Fitting a helical minibinder to a Deinococcus N-acetyltransferase domain-containing protein

The site on this Deinococcus protein posed a problem of mixed chemistry. Its helical surface set several arginines beside a tryptophan, a proline and other nonpolar groups. Charged groups pay a price for leaving water, whereas nonpolar ones gain from burial, and a binder had to accommodate both within a small area. All structures and binding effects described here came from computation, and none was measured.

Target sequence: MQLGLTVRDARRADWPRGVTLLRAAELPLAGIPDDLAGFIVAEEGGEVIGLAGLELYGPVGMVRSVVVRSDRRGVGCGEALMHATLERAARQRLETLVLLTTTAADWFERWGFGQTSWSELPEEVRCSPLVQSGCPGSAVVMRRVLEREGTAFR

Starting binder sequence: SRFEEILRLGEEVLKNEEFFKEKPQLKEDLETVIELAKENPDDEKILEMLLDAIKYIREQAEEWERENN

Folding the sequences together gives this model.
């Protein structure tokens, strides 16, 4: 993790910056809450440069909206966001993470996600805004089964 | 309408060129939310978020003006 980056829970005031990042990356806004509940941001020098969301559906988490400002990619921001997302998933005792992506499957594979079919999408997430809003037919479903940690805080 | 009035307020705030020279990120954000509201005129949540952004930025501009007198 880069020492110049911090990751924190998103706040309602981050919403305009978050939407700016998502629109620039052409990522969907469907279901993003107005208080950004379930989202985290990455800051560098007091500026928000990245965003990631985790929606909770019982034992299943939907990872969404992972974005880094285009001129700050490749400097560890996405990794910091994913580490924080996985840590939160462990704290929430989630059993499975799923996500939909059109362009980043190889990147998510490095984080332990495997490609699967739409028919394997857990029932718990089928009502989610991303699934209900008709993600592009080119979207790939990815899944990671989470292993239980030996401590309560890992 | 409430939609038209909020858009008018956003456009008025955007006219503060001296403030936005100091805070270009806030200009980008306000422009983005204005465009999103125009694209989604029936979305009350987006309209409320635009209003919140306008209020925040107006408060920042007023503070900036007091510091530059």
């Amino acid at each position: 993790m880069q020492l110049g980056l911090t990751v924190r829970d998103a706040r309602r005031a981050d919403w305009p910056r978050g939407v700016t990042l998502l629109r620039a990356a052409e990522l969907p806004l469907a279901g993003i809450p107005d208080d950004l509940a379930g989202f985290i941001v990455a800051e560098e020098g007091g500026e928000v440069i990245g965003l990631a969301g985790l929606e909770l559906y019982g034992p299943v988490g939907m990872v969404r909206s992972v974005v880094v400002r285009s001129d700050r990619r490749g400097v560890g921001c996405g990794e910091a966001l994913m580490h924080a997302t996985l840590e939160r998933a462990a704290r929430q005792r989630l059993e499975t993470l799923v996500l939909l992506t059109t362009t980043a499957a190889d990147w998510f594979e490095r984080w332990g996600f495997g490609q699967t079919s739409w028919s394997e999408l857990p029932e718990e997430v089928r009502c989610s805004p991303l699934v209900q809003s008709g993600c592009p037919g080119s979207a790939v479903v990815m899944r990671r089964v989470l292993e239980r940690e030996g401590t309560a805080f890992r | 309408s409430r939609f038209e009035e909020i858009l008018r307020l956003g456009e008025e705030v955007l006219k503060n060129e001296e403030f936005f020279k100091e805070k270009p990120q806030l200009k980008e954000d306000l422009e983005t939310v204005i465009e999103l509201a125009k694209e989604n005129p029936d979305d009350e949540k987006i309209l409320e978020m635009l209003l919140d952004a306008i209020k925040y930025i107006r408060e920042q501009a007023e503070e900036w003006e007091r510091e530059n007198n």

The starting binder met the target with its third and fourth helices. On helix 3, Gln25 made a backbone hydrogen bond with the target's Arg17, while Glu28 and Asp29 formed salt bridges to that arginine. The binder's Asp29 and Thr32 hydrogen-bonded to the target's Thr20. Farther along the helix, Val33 lay against the target's Trp15 and Pro16, Leu36 reached the target's Leu29, and Glu39 paired with the target's Arg23. On helix 4, Met49 rested on the target's Arg12, Trp15 and Asp34, and Asp52 formed a salt bridge to that same arginine. Each round applied one or more swaps to the best design so far, called the parent.

1. The swaps Gln25Asn, Asp29Pro and Glu35Arg, all in helix 3, were together predicted to be highly unfavorable for binding. The variant could not be placed on the target with confidence. Asp29 had touched the target's Pro16 and bonded to Arg17 and Thr20; proline could make neither polar bond and tends to disrupt a helix. Arg35 put a positive charge where glutamate had grazed the target's Arg23, and Asn25 shortened a side chain near the target's Arg17. No swap could be blamed individually, and the parent was retained.

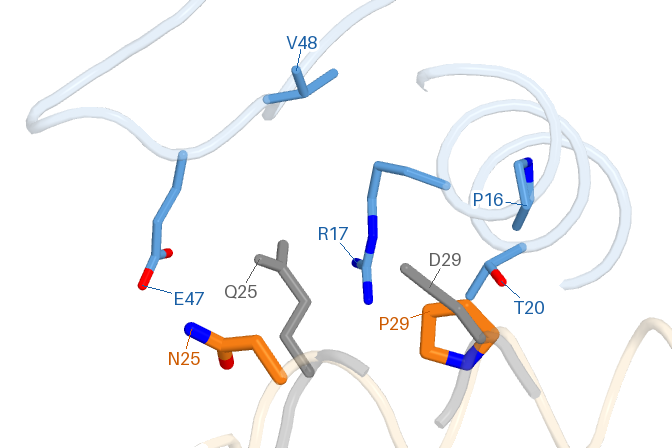
Asp29Pro and Gln25Asn are overlaid on the parent's pose near the target's Pro16, Arg17, Thr20 and Glu47, with old side chains gray, new ones orange and target residues blue. Here and below, any dashes link polar atoms that lie close in one sampled model; some don't hold up in repeat predictions, and the text doesn't count them.

2. Glu39Ile, in helix 3, came out far worse than the parent in predicted binding. Glutamate had formed a salt bridge with the target's Arg23, which isoleucine only brushed. The binder's Glu35 took up a bridge to that arginine, but its Met49 lost contact with the target's Asp34. The substitute bridge apparently did not compensate, suggesting that position 39 needed its own carboxylate. The swap was dropped.

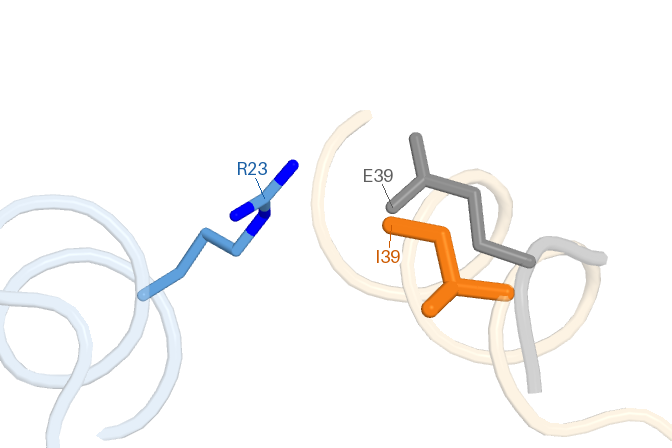
Glu39Ile is shown beside the target's Arg23, with the parent overlaid on the variant's pose.

3. The Asp52Gly variant was predicted to bind about as well as the parent. This helix 4 aspartate had paired with the target's Arg12, and glycine made no lasting contact. The bridge therefore seemed to contribute little, perhaps because water solvates exposed charges nearly as well as a partner does. With nothing gained, Asp52 stayed.

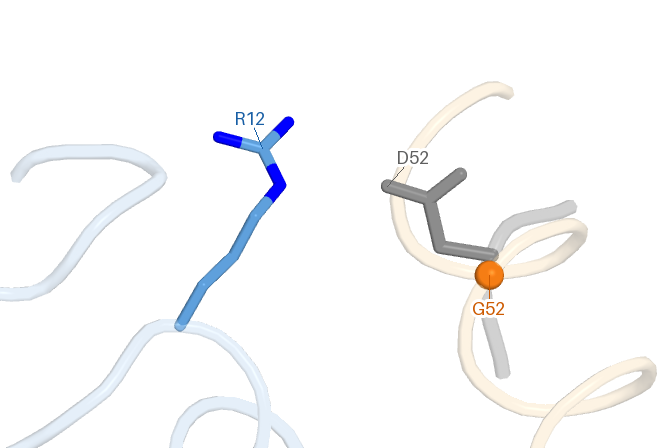
Asp52Gly is shown with the target's Arg12.

4. The binder with Leu36Lys was expected to bind far less tightly than the parent. Leucine in helix 3 had made a nonpolar contact with the target's Leu29, whereas the lysine variant had no reliable bound arrangement. A positive charge was probably ill suited to a hydrophobic spot that also lay near the target's Arg23. Leu36 was kept.

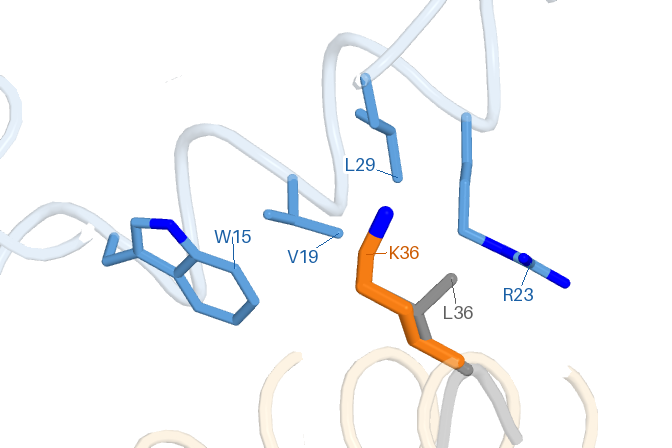
Leu36Lys is overlaid on the parent's pose among the target's Trp15, Val19, Arg23 and Leu29.

5. Combining Glu28Asn and Glu39Met in helix 3 with Asp52Thr in helix 4 sharply weakened predicted affinity. The original acids had paired with the target's Arg17, Arg23 and Arg12, respectively, and without them no convincing complex emerged. Rounds 2 and 3 made position 39 a likelier cause than position 52, although the overall loss of negative charge might also have mattered. The set was discarded.

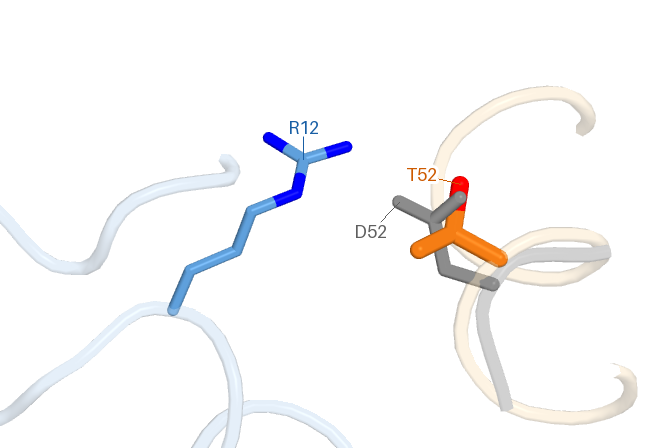
Asp52Thr is overlaid on the parent's pose next to the target's Arg12.

6. Gln25Arg was computed to be roughly neutral for binding. In place of glutamine's backbone hydrogen bond with the target's Arg17, the new helix 3 arginine formed a salt bridge with the target's Glu47 and leaned against Arg69. It also brought its positive charge close to both of those target arginines. Attraction and repulsion plausibly canceled, and the parent stood.

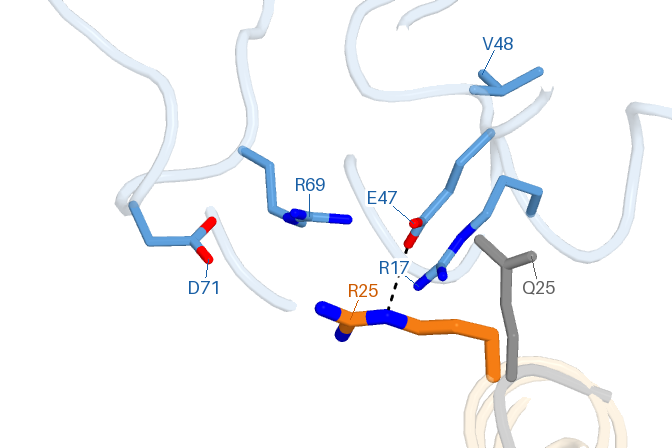
Gln25Arg is shown near the target's Arg17, Glu47 and Arg69.

7. Glu48Asp, Met49His and Ala53His, all in helix 4, together gave better predicted binding than the parent. Position 48 had no stable target contact with either acid. His49 preserved methionine's contacts with the target's Trp15 and Asp34 and hydrogen-bonded to Arg12. Where Ala53 had scarcely reached the target's Pro16, His53 lay against Arg12, Trp15 and Pro16. Nearby contacts were redistributed: the binder's Leu36 and Leu50 gained the target's Trp15, and Gln25 gained the target's Glu47. Meanwhile the binder's Thr32, Val33 and Leu36 lost the target's Val19, Trp15 and Leu29, respectively. Histidine's flat, polar ring may have suited a tryptophan bordered by charges, but no single swap could be credited. All three passed into the new parent.

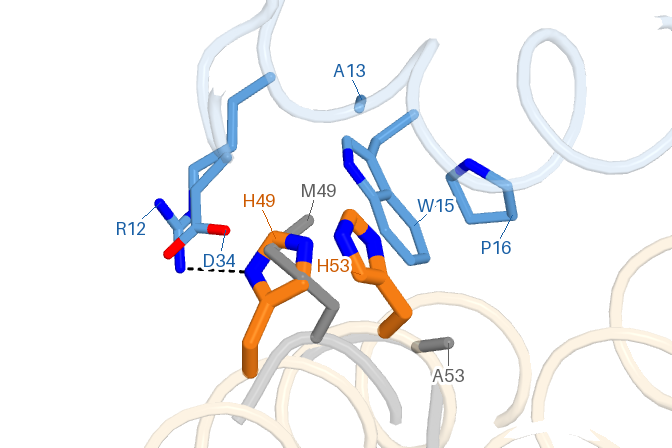
Met49His and Ala53His are shown with the target's Arg12, Trp15, Pro16 and Asp34.

8. The Val13Ala variant was predicted to bind less well than the parent. Neither side chain at this position in the binder's helix 1 held a contact with the target, so the interface offered no explanation. The smaller residue might have loosened the binder's own packing. Val13 remained.

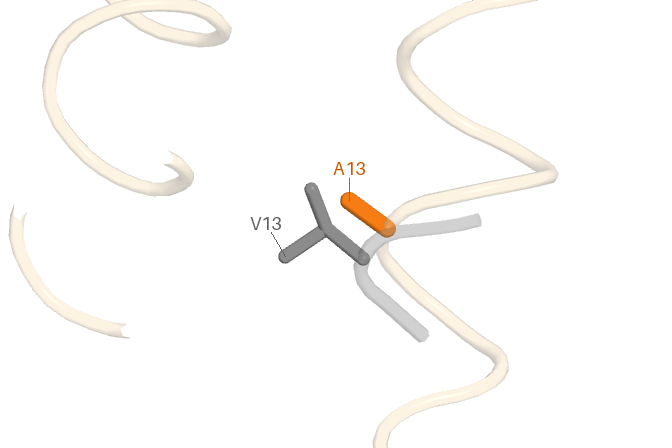
Val13Ala is shown with no target residue close enough to be drawn.

9. The binder with Gln25Met, Glu28Gln and Tyr56Ile was expected to bind less tightly than the parent. Met25 touched the target's Arg17 and Glu47, as glutamine had. Gln28 reduced the salt bridge with the target's Arg17 to a hydrogen bond and lost contact with Thr20. In helix 4, Tyr56 had reached the target's Ala13, which the shorter isoleucine did not. The cost could not be apportioned among the swaps, and none was adopted.

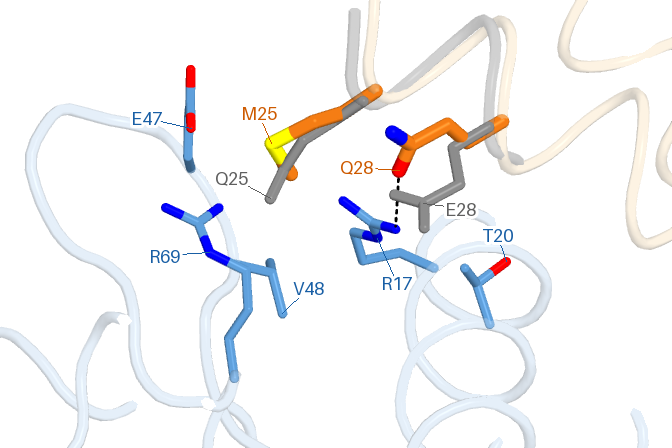
Gln25Met and Glu28Gln are shown near the target's Arg17, Thr20 and Glu47.

10. Gln25Tyr greatly weakened predicted affinity. Tyrosine lay against the target's Arg17 and Glu47 just as glutamine had, so the contacts did not account for the decline. Since the long but flexible arginine had been tolerated in the earlier parent, a rigid aromatic ring may have been the difficulty. The parent was unchanged.

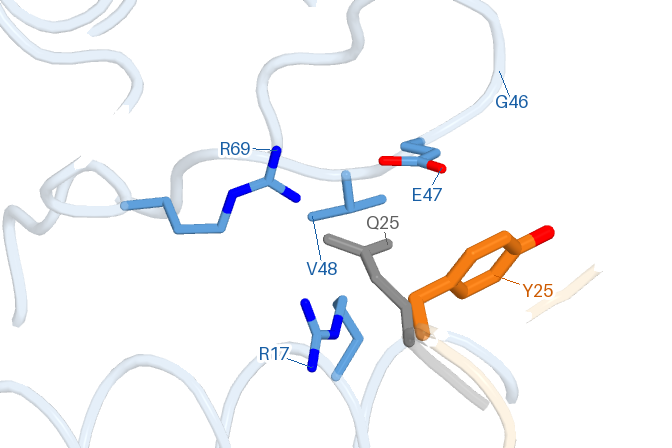
Gln25Tyr is shown with the target's Arg17, Glu47 and Arg69.

11. Val33Leu, in helix 3, was predicted to be favorable for binding. The parent's valine touched only the target's Pro16, while leucine reached Trp15 as well. The binder's Thr32 and Leu36 also settled against the target's Val19, and its Lys45 met the target's Asp34. In exchange, the binder's His49 gave up its hydrogen bond to the target's Arg12, Leu50 left the target's Trp15, and Gln25 no longer lay against the target's Glu47. Leucine probably filled the nonpolar patch more completely, and it is also a better helix former than valine. This variant became the parent.

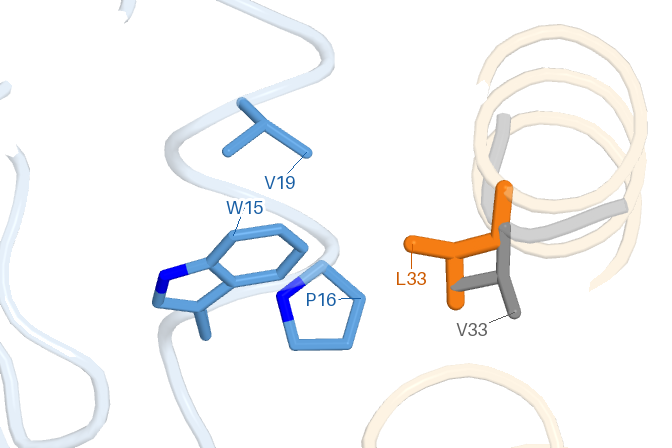
Val33Leu is shown with the target's Trp15, Pro16 and Val19.

12. Leu33Asn came out far worse than the parent in modelled binding. Leucine had covered the target's Trp15 and Pro16, but with asparagine no dependable complex was found. Although the two residues are similar in shape, burying an amide without hydrogen-bonding partners is costly. The position therefore appeared to need nonpolar character as well as reach, and Leu33 was retained.

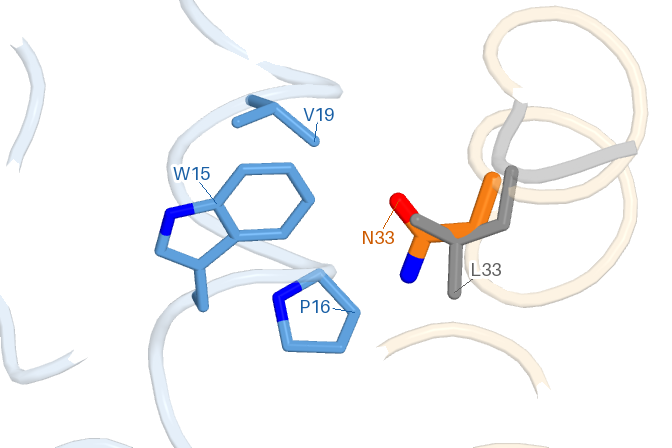
Leu33Asn is overlaid on the parent's pose beside the target's Trp15, Pro16 and Val19.

13. The variant carrying Glu28Ile, Glu35Asp and Leu36Arg in helix 3 was predicted to bind far more weakly than the parent. It sat differently on the target, with Ile28 against the target's Ala37 instead of Arg17 and Thr20. Glu35 had bridged to the target's Arg23, and Leu36 had spanned the target's Trp15, Val19, Arg23 and Leu29; neither replacement held a target contact. The positive charge at position 36 recalled round 4 and was a likely cause, though not an isolated one. The swaps were rejected.

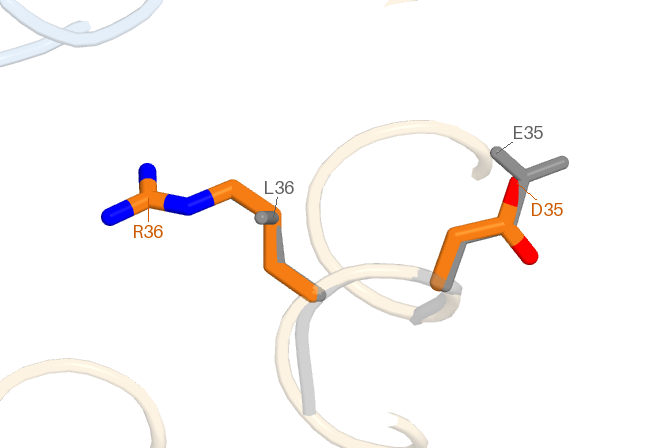
Leu36Arg and Glu35Asp are shown with the parent overlaid on the variant's pose and no target residue near enough to draw.

14. The binder with Ile6Val, Gln25Ala and His49Phe was expected to bind about as tightly as the parent. Position 6, in helix 1, made no lasting target contact before or after. Ala25 lost glutamine's hydrogen bond to the target's Glu47 and only grazed Arg17. Phe49 kept histidine's contacts with the target's Arg12, Trp15 and Asp34, but not its hydrogen bond to Asp34. The binder's Leu50 and His53 gained the target's Trp15, and His53 also reached Arg12, while the binder's Glu28, Thr32 and Glu35 lost the target's Thr20, Val19 and Arg23, respectively. Either ring seemed acceptable at position 49, although gains and losses might have offset one another. The parent stood.

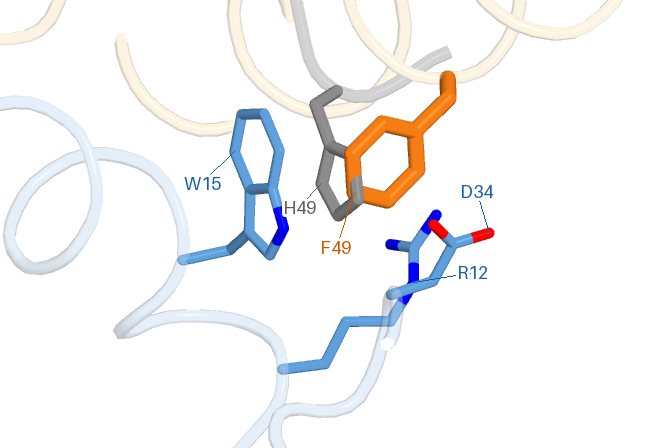
His49Phe is shown with the target's Arg12, Trp15 and Asp34.

15. Glu28Lys, Leu33Val and Asp48Ile together severely weakened predicted affinity. No trustworthy bound arrangement remained. Lys28 reversed the charge that had paired with the target's Arg17, and Val33 undid the favorable swap of round 11 beside Trp15 and Pro16. Asp48 had only skimmed the target's Arg12. Because valine had supported a modelled complex in earlier parents, repulsion at position 28 was a reasonable suspect. None of the swaps was kept.

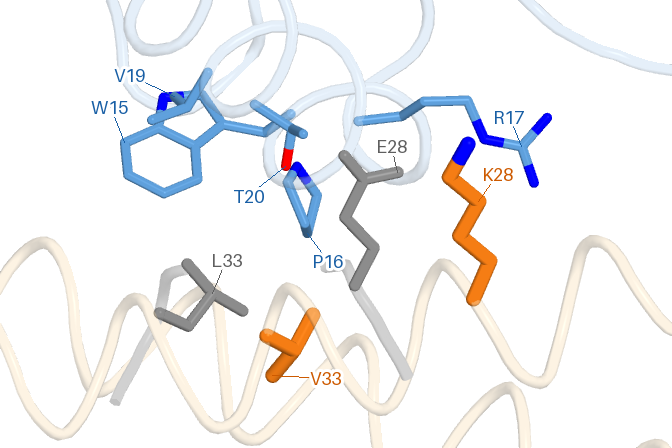
Leu33Val and Glu28Lys are shown with the target's Trp15, Pro16, Arg17 and Thr20.

16. Asp48Ile alone was predicted to be essentially neutral for binding. Isoleucine, like aspartate, made only glancing contact with the target's Arg12. The binder's Gln25 settled against the target's Glu47, and its Lys45 hydrogen-bonded to the backbone of the target's Ile32, without evident benefit. This shifted suspicion for round 15 toward the other two swaps. Asp48 stayed.

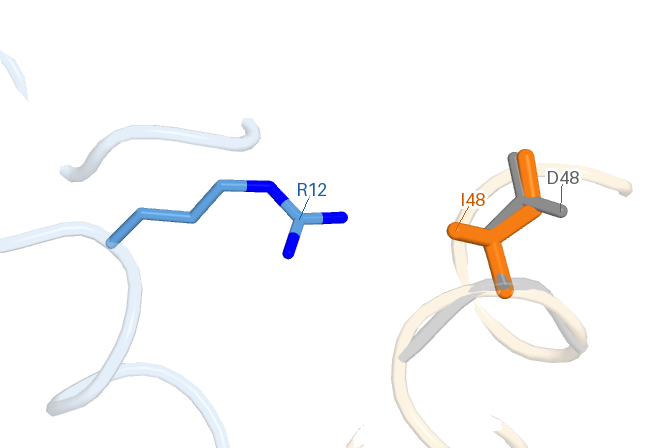
Asp48Ile is shown near the target's Arg12.

17. Gln25Leu was roughly equivalent to the parent in predicted binding. Leucine rested against the target's Arg17 and Glu47 but could not reproduce glutamine's hydrogen bond to the latter. The binder's Lys45 again bonded to the backbone of the target's Ile32. As round 14 had hinted, the hydrogen bond from position 25 appeared dispensable. The swap was not carried forward.

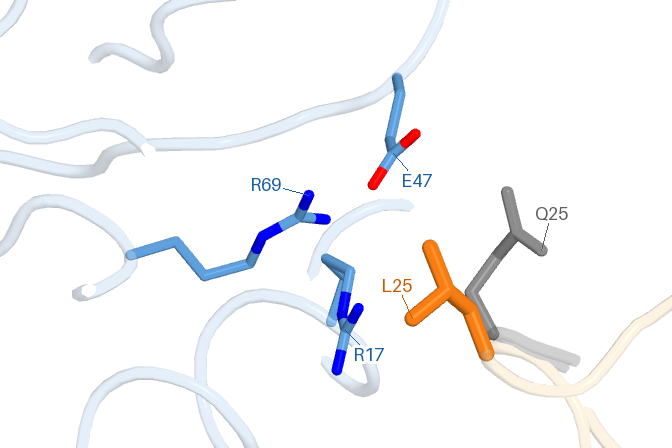
Gln25Leu is shown with the target's Arg17, Glu47 and Arg69.

18. The Glu28Leu variant was predicted to bind about as well as the parent. Leucine kept the contact with the target's Thr20 and gave up the salt bridge to Arg17, while the binder's Leu36 drew away from the target's Val19 and Arg23. The bridge was apparently not essential, perhaps because the binder's Asp29 could still serve that arginine. Its loss alone was thus an unlikely explanation for rounds 5, 9, 13 and 15. Glu28 was retained.

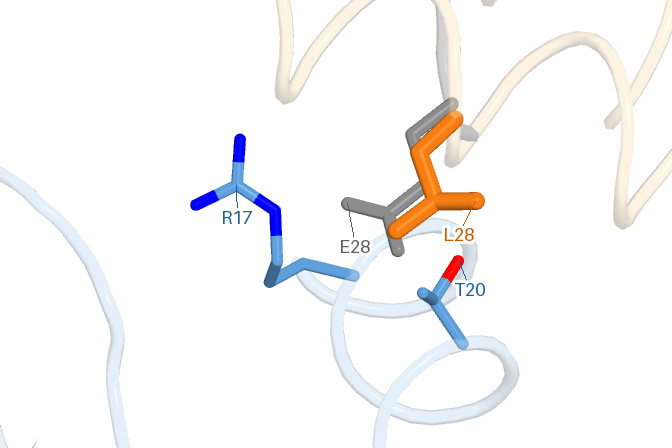
Glu28Leu is shown with the target's Arg17 and Thr20.

The best design overall was the parent established in round 11, which carried Val33Leu, Glu48Asp, Met49His and Ala53His. Its interface was modelled with confidence, and its predicted binding was far better than that of the starting design.

Final binder sequence: SRFEEILRLGEEVLKNEEFFKEKPQLKEDLETLIELAKENPDDEKILDHLLDHIKYIREQAEEWERENN

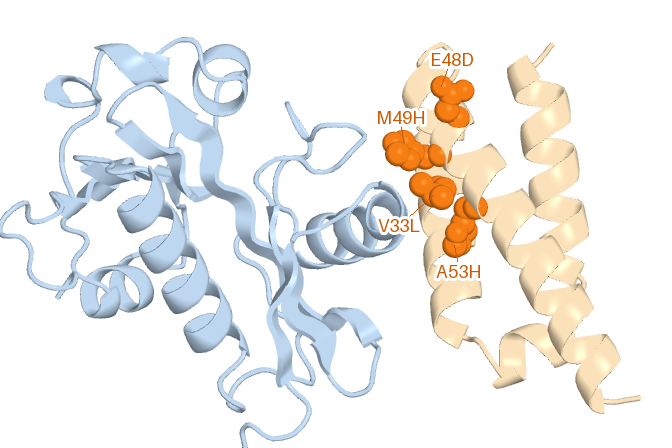
The whole final complex is shown with the target pale blue, the binder pale orange and the side chains that differ from the start as orange spheres.

For this target, the predictions favored a nonpolar center with acids facing the neighboring arginines. Binder positions 33 and 36 formed that center, with leucines covering the target's Trp15, Pro16, Val19 and Leu29. Asparagine at 33 and positive charge at 36 were strongly disfavored. On helix 4, the favored design placed histidine at 49 against the target's Arg12, Trp15 and Asp34, and histidine at 53 against Pro16, although their benefit was seen only as part of a group of swaps.

Among the binder's acids, Glu39 opposite the target's Arg23 had the clearest support, and Glu35 joined it in the final model. The binder's Asp29 and Thr32 engaged the target's Arg17 and Thr20 between them, but neither was tested alone. The salt bridges from binder positions 28 and 52 could each be removed with little predicted cost, and positions 25 and 48 allowed some variety. The predictions argued against tyrosine at binder position 25 and against trimming the binder's Val13 to alanine. Less directly, they also discouraged proline within helix 3 and positive charge facing the target's Arg17 from position 28 or its Arg23 from position 35.